The target is the F1845 fimbrial protein from Escherichia coli.

Target sequence: MKKLAIMAAASMIFTVGSAQATFQASGTTGITTLTVTEECRVQVGNVTATLARSKLKDDTAIGVIGVTALGCNGLQAALQADPDNYDATNLYMTSRNHDKLNVKLKATDGSSWTYGNGVFYKTEGGNWGGHVGISVDGNQTDKPTGEYTLNLTGGYWTN

Starting binder: SDDDDEGEEVTEEEIFNMMQELQEASNDPNYKMSDEEYEQYKEFMRKVPKKYRKMIKGYVLPMLKKFRQ

Predicted structure:
């Protein structure tokens, strides 16, 4: 007779935790916008050439560098020379003996490019495919024989 | 039908690879392009995305003509 009333009370303990919160709009809507674009990529071709030292005169053509800039909507295609290939004034090919052969760059299609501080960049933004001519800058027939290199890395120019 | 022949455009990476091949060919003074290679490049050019096609053709077609001579 003493123990039957206690079992019924235990069932009601677990119903208390069902409180619900509701959303109350009280502010503004924020909008997050992500624009996903293609990456601007600029490929620079490898060039090999051989010239007799007597041919190292101003404007002598060394070669033509294939340049392909894709995904560059509005961005300026650019070629960055390695630090060992330029100084404050000049762009040059460099030998293992630290000889310097001054060179200049020009797009062969007549498009406008600007050179400064080791960077050769297209004045108008956008995609581009063509050749950048590399030629001797000034008479340099007194340079030692040997292998000269210029390293150009493709990218894009901002500002 | 065949999904591989859906008229898919070549990728930007495939365009860059073609340009590297052509640059390497231009560095070889003895290179001569075979008829098979020429037809492969022409087919590739057909698949270049429209936004690049005129630009890439203007750059590539003179090179192909030169290599066949």
């Amino acid at each position: 007779m003493k123990k039957l009333a206690i079992m019924a009370a235990a069932s009601m303990i677990f119903t208390v935790g069902s409180a619900q919160a509701t959303f109350q709009a009280s502010g503004t809507t924020g909008i997050t916008t992500l624009t996903v674009t293609e990456e601007c990529r600029v490929q620079v071709g490898n060039v090999t050439a051989t010239l007799a030292r007597s041919k190292l005169k101003d404007d002598t053509a060394i070669g033509v560098i294939g340049v392909t800039a894709l995904g560059c909507n509005g961005l300026q295609a650019a070629l960055q020379a390695d630090p060992d290939n330029y100084d404050a004034t000049n762009l040059y090919m460099t030998s293992r003996n630290h000889d310097k052969l001054n060179v200049k760059l020009k797009a062969t299609d007549g498009s406008s490019w600007t050179y400064g501080n080791g960077v050769f960049y297209k004045t108008e933004g956008g995609n581009w495919g063509g050749h950048v001519g590399i030629s001797v800058d000034g008479n340099q027939t007194d340079k030692p024989t040997g292998e000269y290199t210029l390293n150009l890395t493709g990218g894009y120019w901002t500002n | 039908s065949d999904d591989d022949d859906e008229g898919e455009e070549v990728t930007e990476e495939e365009i860059f690879n073609m340009m590297q091949e052509l640059q390497e060919a231009s560095n070889d003074p003895n290179y001569k392009m075979s008829d098979e290679e020429y037809e492969q490049y022409k087919e590739f050019m057909r698949k270049v995305p429209k936004k690049y096609r005129k630009m890439i053709k203007g750059y590539v077609l003179p090179m192909l003509k030169k290599f066949r001579q």

All structures and binding outcomes here are computed predictions, not measurements.

## Trial 1: Positions 16, 19 and 23

Introduced into the binder's first helix, Phe16 to Met, Met19 to Leu and Gln23 to Asn give a predicted affinity that is badly compromised. The variant has no reliable placement on the target. In the starting design, which remains the parent, Phe16 rests against target Arg41, Gln43, Thr68 and Leu70, Met19 meets Thr68, and Gln23 hydrogen-bonds to the target backbone. Losing the broad ring may be costly.

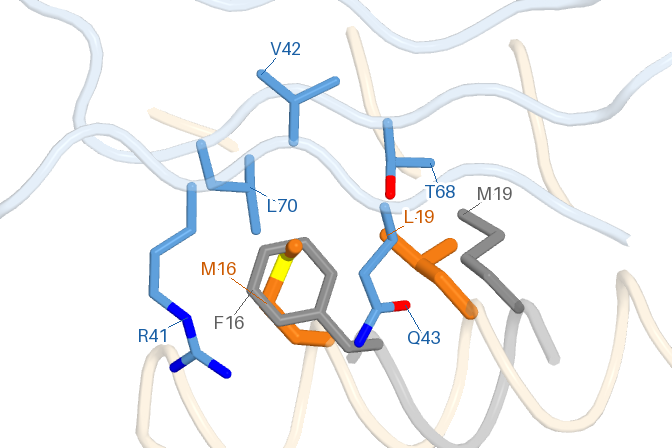
Phe16 to Met and Met19 to Leu, with old side chains gray, new ones orange, and target residues including Arg41, Gln43, Thr68 and Leu70 blue. Each close-up shows one of several predicted models, with close polar atoms joined by dashes; the discussion ignores those that don't recur across predictions.

## Trial 2: Positions 12, 51 and 55

So here's the deal with Glu12 to Phe, Lys51 to Gln and Met55 to Phe: the variant is predicted to bind better, and becomes the parent. Phe12 lies against target Glu38, Arg41 and Leu70, removing a likely repulsion between Glu12 and Glu38. In the third helix, Phe55 trades target Gly129 for Leu70, while Gln51 gives up a salt bridge to Glu38. Better coverage of hydrophobic Leu70 may help offset that loss.

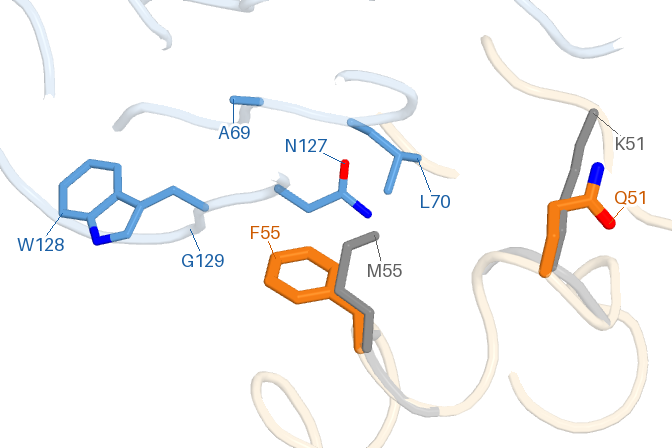
Met55 to Phe and Lys51 to Gln near target Leu70, Asn127 and Trp128, with the old binder overlaid on the new pose.

## Trial 3: Positions 12 and 55

Let's talk about Phe12 to Tyr with Phe55 to Leu. The pair hurts predicted binding badly. Tyr12 adds hydrogen bonds to the backbone of target Glu39 and Leu70 but leaves Arg41, and Leu55 no longer reaches Leu70. The new bonds apparently don't make up for the lost packing.

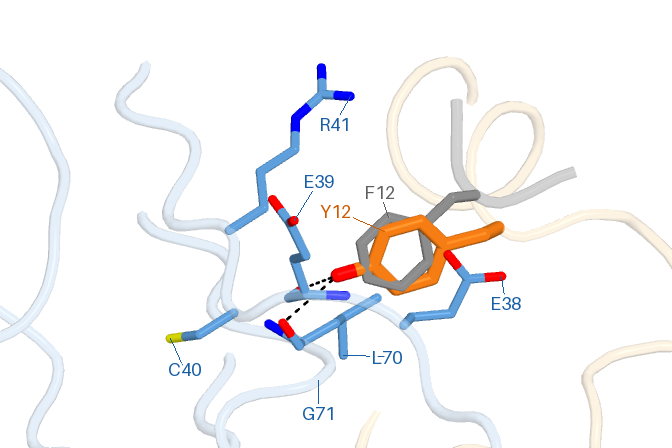
Phe12 to Tyr beside target Glu38, Glu39, Arg41 and Leu70.

## Trial 4: Positions 23 and 59

Basically, Gln23 to Glu with Tyr59 to Phe pushes predicted binding downward. The pose shifts. Gln23 had hydrogen-bonded to target Val67, Thr68 and Gly130, whereas Glu23 sits by Gly45 and Asn46. The ring at binder position 59 moves from target Gly129 and Gly130 to Gly66. Glutamate lacks glutamine's amide hydrogens, which may limit its options along the target backbone.

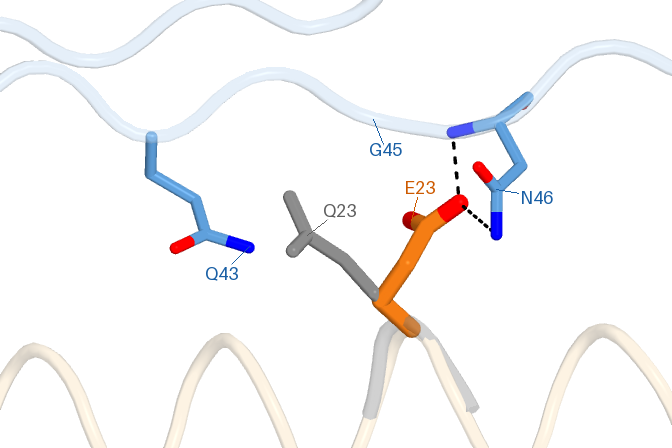
Gln23 to Glu near target Gln43, Gly45 and Asn46, with the old binder overlaid on the new pose.

## Trial 5: Positions 51, 52 and 55

In the binder's third helix, Gln51 to Lys, Tyr52 to Trp and Phe55 to Ala give an improved predicted affinity, making this the new parent. Trp52 keeps tyrosine's contact with target Leu70 and extends to Glu38, while Lys51 only grazes Asn127. Ala55 leaves Leu70 but stays against Asn127 and Trp128, and its backbone now hydrogen-bonds to that of target Gly129. A small side chain plausibly lets the helix settle closer.

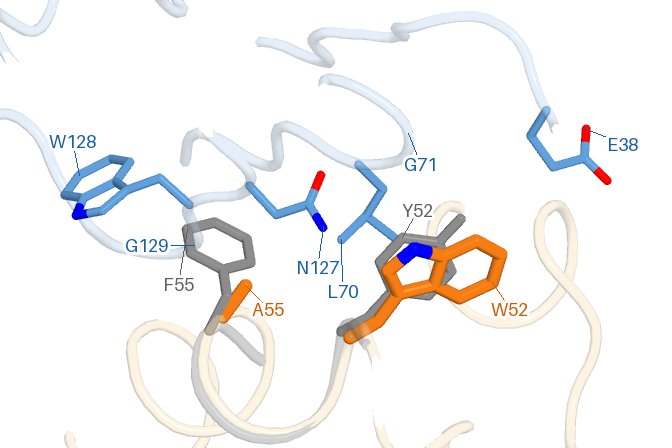
Phe55 to Ala and Tyr52 to Trp near target Glu38, Leu70, Trp128 and Gly129, with the old binder overlaid on the new pose.

## Trial 6: Positions 13 and 55

Here's the deal with Glu13 to Gly and Ala55 to Phe: the variant is expected to bind far worse. Gly13 loses the salt bridge to target Arg41, and glycine tends to loosen helices. Phe55 forfeits the backbone bond to Gly129 without regaining Leu70. It belonged to an earlier parent, so any cost probably depends on neighbors such as the binder's Trp52.

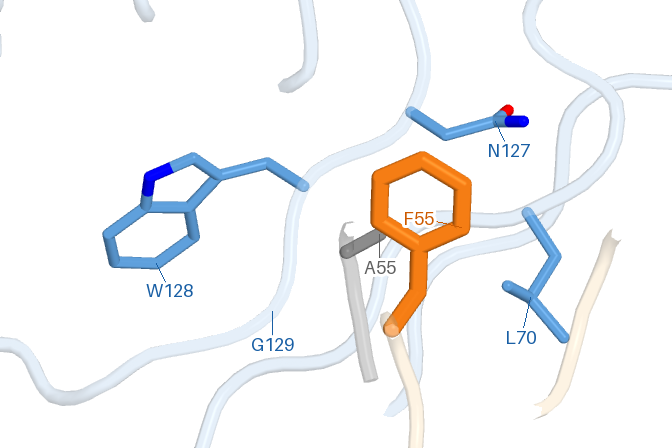
Ala55 to Phe beside target Leu70, Asn127, Trp128 and Gly129.

## Trial 7: Positions 12, 55 and 59

Let's talk about Phe12 to Val, Ala55 to Gly and Tyr59 to Lys. Together they severely hurt predicted binding, and no convincing pose emerges. The parent's Tyr59 lies across target Gly66, Val67, Gly129, Gly130 and His131. Glycines leave the backbone exposed, which likely suits a flat ring better than lysine, though the other swaps also strip away packing surface.

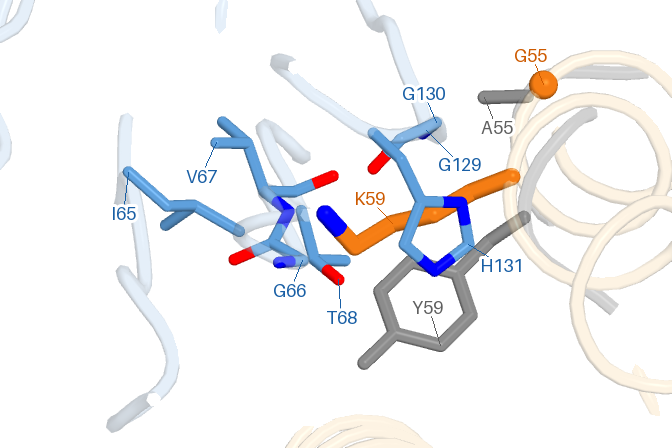
Tyr59 to Lys and Ala55 to Gly, overlaid on the parent's pose near target Gly66, Val67 and Gly129 to His131.

## Trial 8: Positions 13 and 27

Basically, Glu13 to Asn with Asn27 to His moves predicted binding almost nowhere, and the parent stays. Asn13 replaces the salt bridge to target Arg41 with a hydrogen bond. His27 keeps the bond to target Asn46's backbone but lets go of Val47 and Thr48. Both sites seem to tolerate another polar residue.

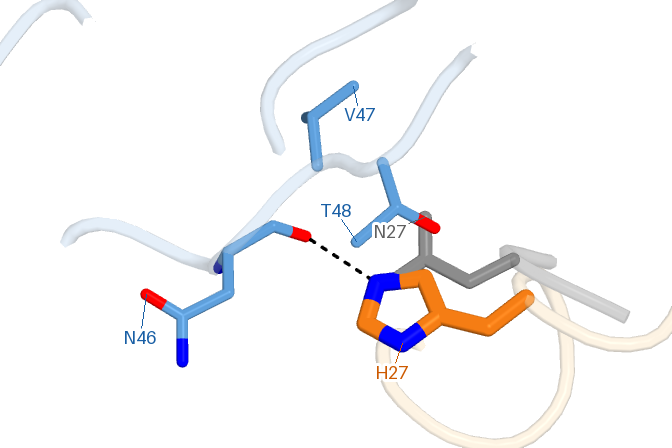
Asn27 to His beside target Asn46, Val47 and Thr48.

## Trial 9: Positions 13, 19 and 55

Introduced together, Glu13 to Asp, Met19 to Ser and Ala55 to Gly leave predicted affinity heavily compromised. Asp13 still pairs with target Arg41. Ser19 exchanges packing against target Thr68 for hydrogen bonds to it and Gln43. Gly55 keeps the Gly129 backbone bond but loses Asn127 and Trp128, suggesting that even alanine's methyl group does useful work.

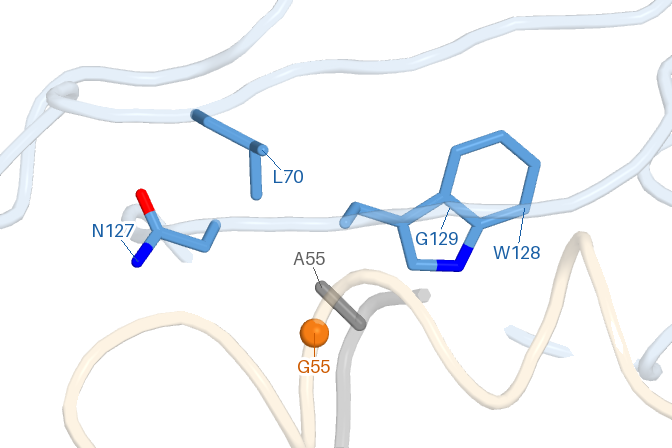
Ala55 to Gly beside target Asn127, Trp128 and Gly129.

## Trial 10: Positions 12, 23 and 55

So here's the deal with Phe12 to Glu, Gln23 to Glu and Ala55 to Phe: modelled binding is far worse, with no dependable pose. Glu12 could face target Glu38 again, and Phe55 restores bulk beside Gly129. Glu23 cannot donate the hydrogen bonds that Gln23 likely offers the backbone of target Val64 and Gly66.

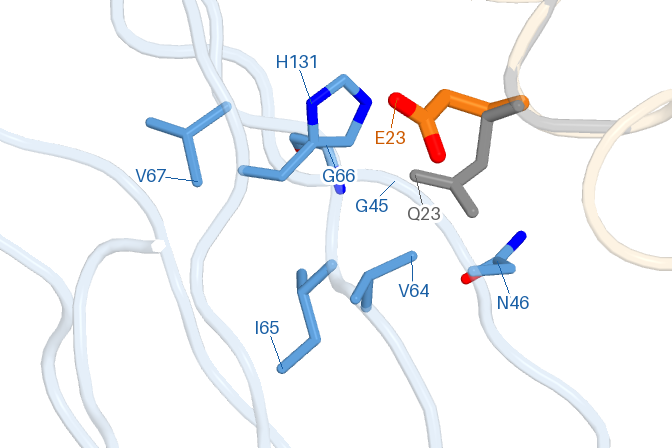
Gln23 to Glu, overlaid on the parent's pose near target Asn46, Val64 and Gly66.

## Trial 11: Positions 12 and 48

Let's talk about Phe12 to Glu with Val48 to Asn. The pair hurts predicted binding sharply and leaves the pose uncertain. The binder's Val48 sits in a loop without lasting target contact, so suspicion falls on trading a well-packed ring for an acid near target Glu38. Still, the starting design docks with Glu12, and Asn48 might disturb the binder's fold.

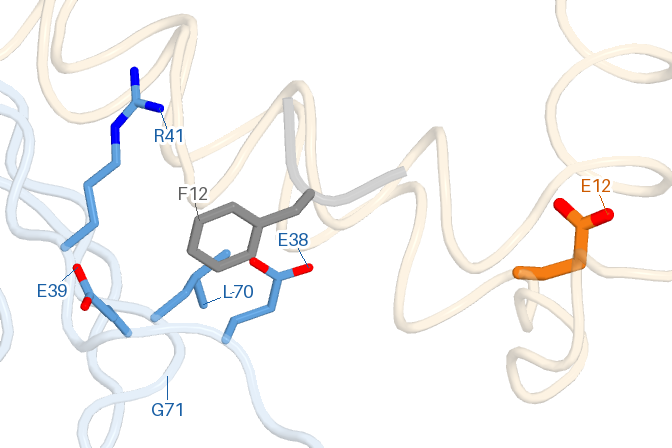
Phe12 to Glu, overlaid on the parent's pose near target Glu38, Arg41 and Leu70.

## Trial 12: Positions 12, 16 and 23

Basically, Phe12 to Val, Phe16 to Leu and Gln23 to Glu push predicted binding steeply downward. No trustworthy pose results. Both of the parent's rings lean on target Arg41 and Leu70, and smaller side chains probably cover that patch poorly. Gln23's amide is gone too.

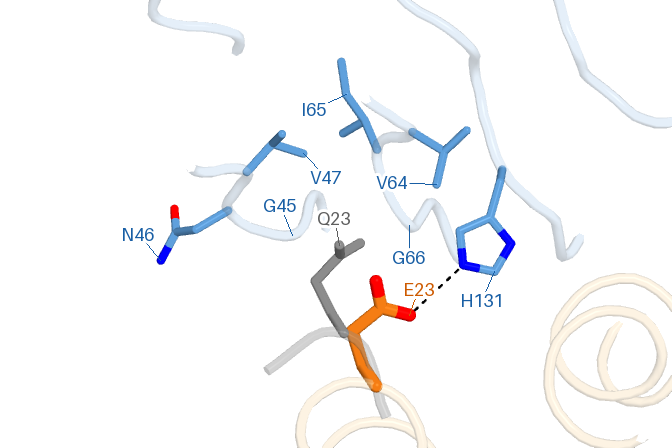
Gln23 to Glu near target Gly45, Asn46, Val64 and Gly66.

## Trial 13: Positions 12 and 20

Introduced into the first helix, Phe12 to Arg and Gln20 to Glu give an improved predicted affinity, and the variant becomes the parent. Arg12 preserves packing on target Arg41 and Leu70 and adds hydrogen bonds to the backbone of Glu39 and Leu70, despite Arg41's like charge. The binder's Lys51 also regains its salt bridge to Glu38. Position 20 merely brushes target Gln43 before and after, so arginine is the likelier contributor. Tyr12 made similar bonds but lost Arg41.

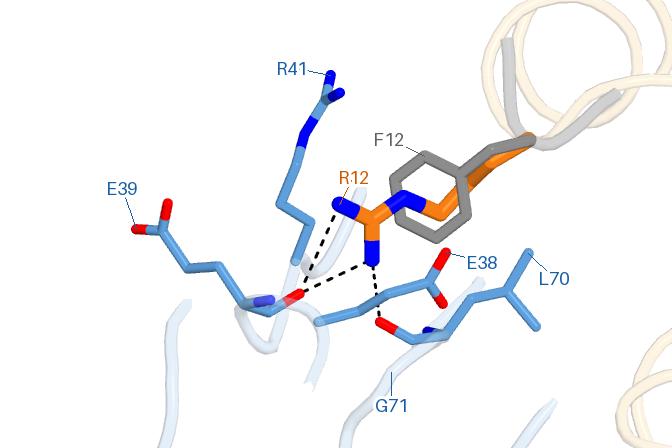
Phe12 to Arg beside target Glu38, Glu39, Arg41 and Leu70.

## Trial 14: Positions 23, 55 and 59

Here's the deal with Gln23 to His, Ala55 to Ser and Tyr59 to Trp: the variant is predicted to bind much worse. His23 bonds to target Gly130 instead of Val64 and Gly66, and Ser55 loses Trp128. Trp59 hydrogen-bonds to target His131 but gives up Gly66, Val67 and the backbone bond to Gly129. The larger ring may fit this surface less well.

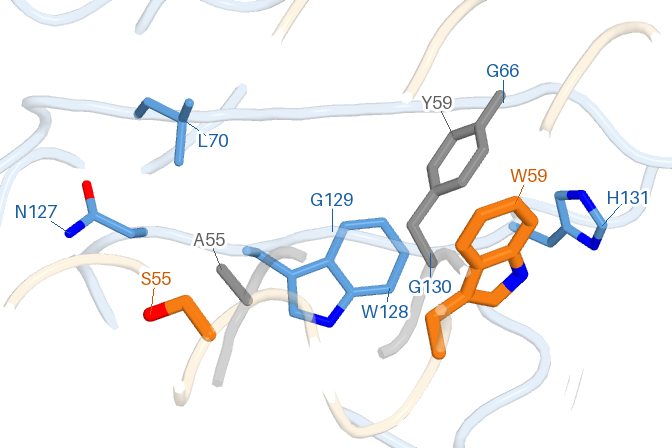
Tyr59 to Trp and Ala55 to Ser near target Gly66 and Asn127 to His131.

## Trial 15: Positions 13, 16 and 52

Let's talk about Glu13 to Lys, Phe16 to Trp and Trp52 to Tyr. They do major harm to predicted binding. Lys13 loses the bridge to target Arg41, whose charge it now shares. Trp16 gains a hydrogen bond to target Gln43 but leaves Thr68 and Leu70, and Tyr52 hydrogen-bonds to Glu38 instead of packing against it. The binder's Arg12 picks up a salt bridge to Glu38 while slipping off Arg41 and Leu70. Again, new polar contacts don't appear to replace packing.

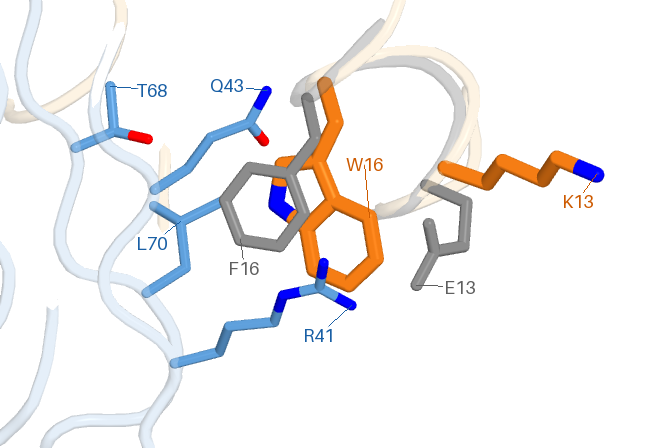
Phe16 to Trp and Glu13 to Lys near target Arg41, Gln43, Thr68 and Leu70.

## Trial 16: Positions 16, 59 and 63

Basically, Phe16 to Leu, Tyr59 to Arg and Met63 to Lys drive predicted binding far downward, with no credible pose. Two broadly packed rings disappear, along with the methionine resting on target His131. Flexible, charged side chains are probably poor substitutes on the glycine-rich surface nearby.

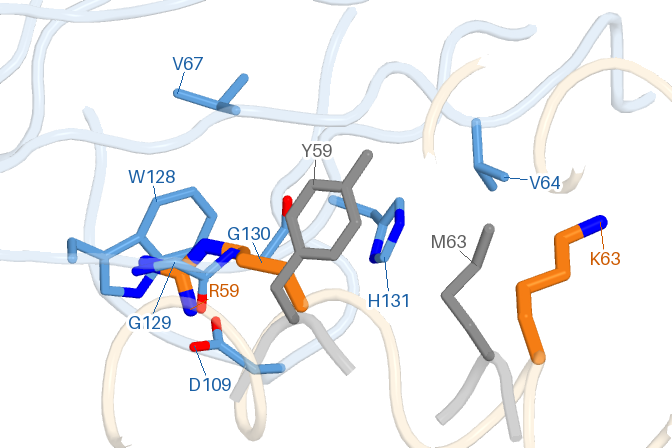
Tyr59 to Arg and Met63 to Lys, overlaid on the parent's pose near target Val67 and Gly129 to His131.

## The resulting design

The best design comes from trial 13, with a confidently modelled interface and far better predicted binding than the start. It carries Glu12 to Arg, Gln20 to Glu, Tyr52 to Trp and Met55 to Ala.

Final binder: SDDDDEGEEVTREEIFNMMEELQEASNDPNYKMSDEEYEQYKEFMRKVPKKWRKAIKGYVLPMLKKFRQ

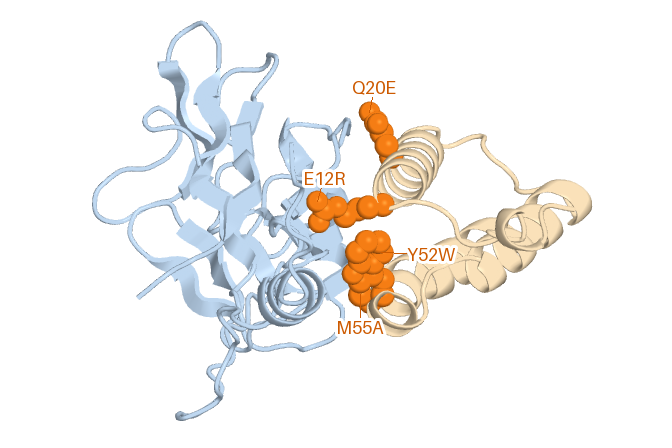
The final complex, with the target pale blue, the binder pale orange and side chains that differ from the start as orange spheres.

## What this target wants

Every trial combines swaps, so single-position preferences are inferences. The predictions favor covering target Leu70 with the binder's Arg12, Ile15, Phe16, Trp52 and Ile56, with Met19 against neighboring Thr68. Position 12 does best with a side chain that reaches both Arg41 and Leu70, ideally one that also bonds to the backbone.

Along the target's glycine-rich strands, they favor small Ala55, flat Tyr59 and Gln23's amide, with Met63 against His131. Around the edges, binder Lys51 complements target Glu38 and binder Glu13 complements Arg41, though positions 13 and 27 accept some polar alternatives.

The predictions argue against an acid or a short side chain at binder position 12, glycine or lysine at 13, glutamate at 23, glycine at 55, and replacing Phe16 or Tyr59. More broadly, they disfavor giving up close packing to gain a hydrogen bond.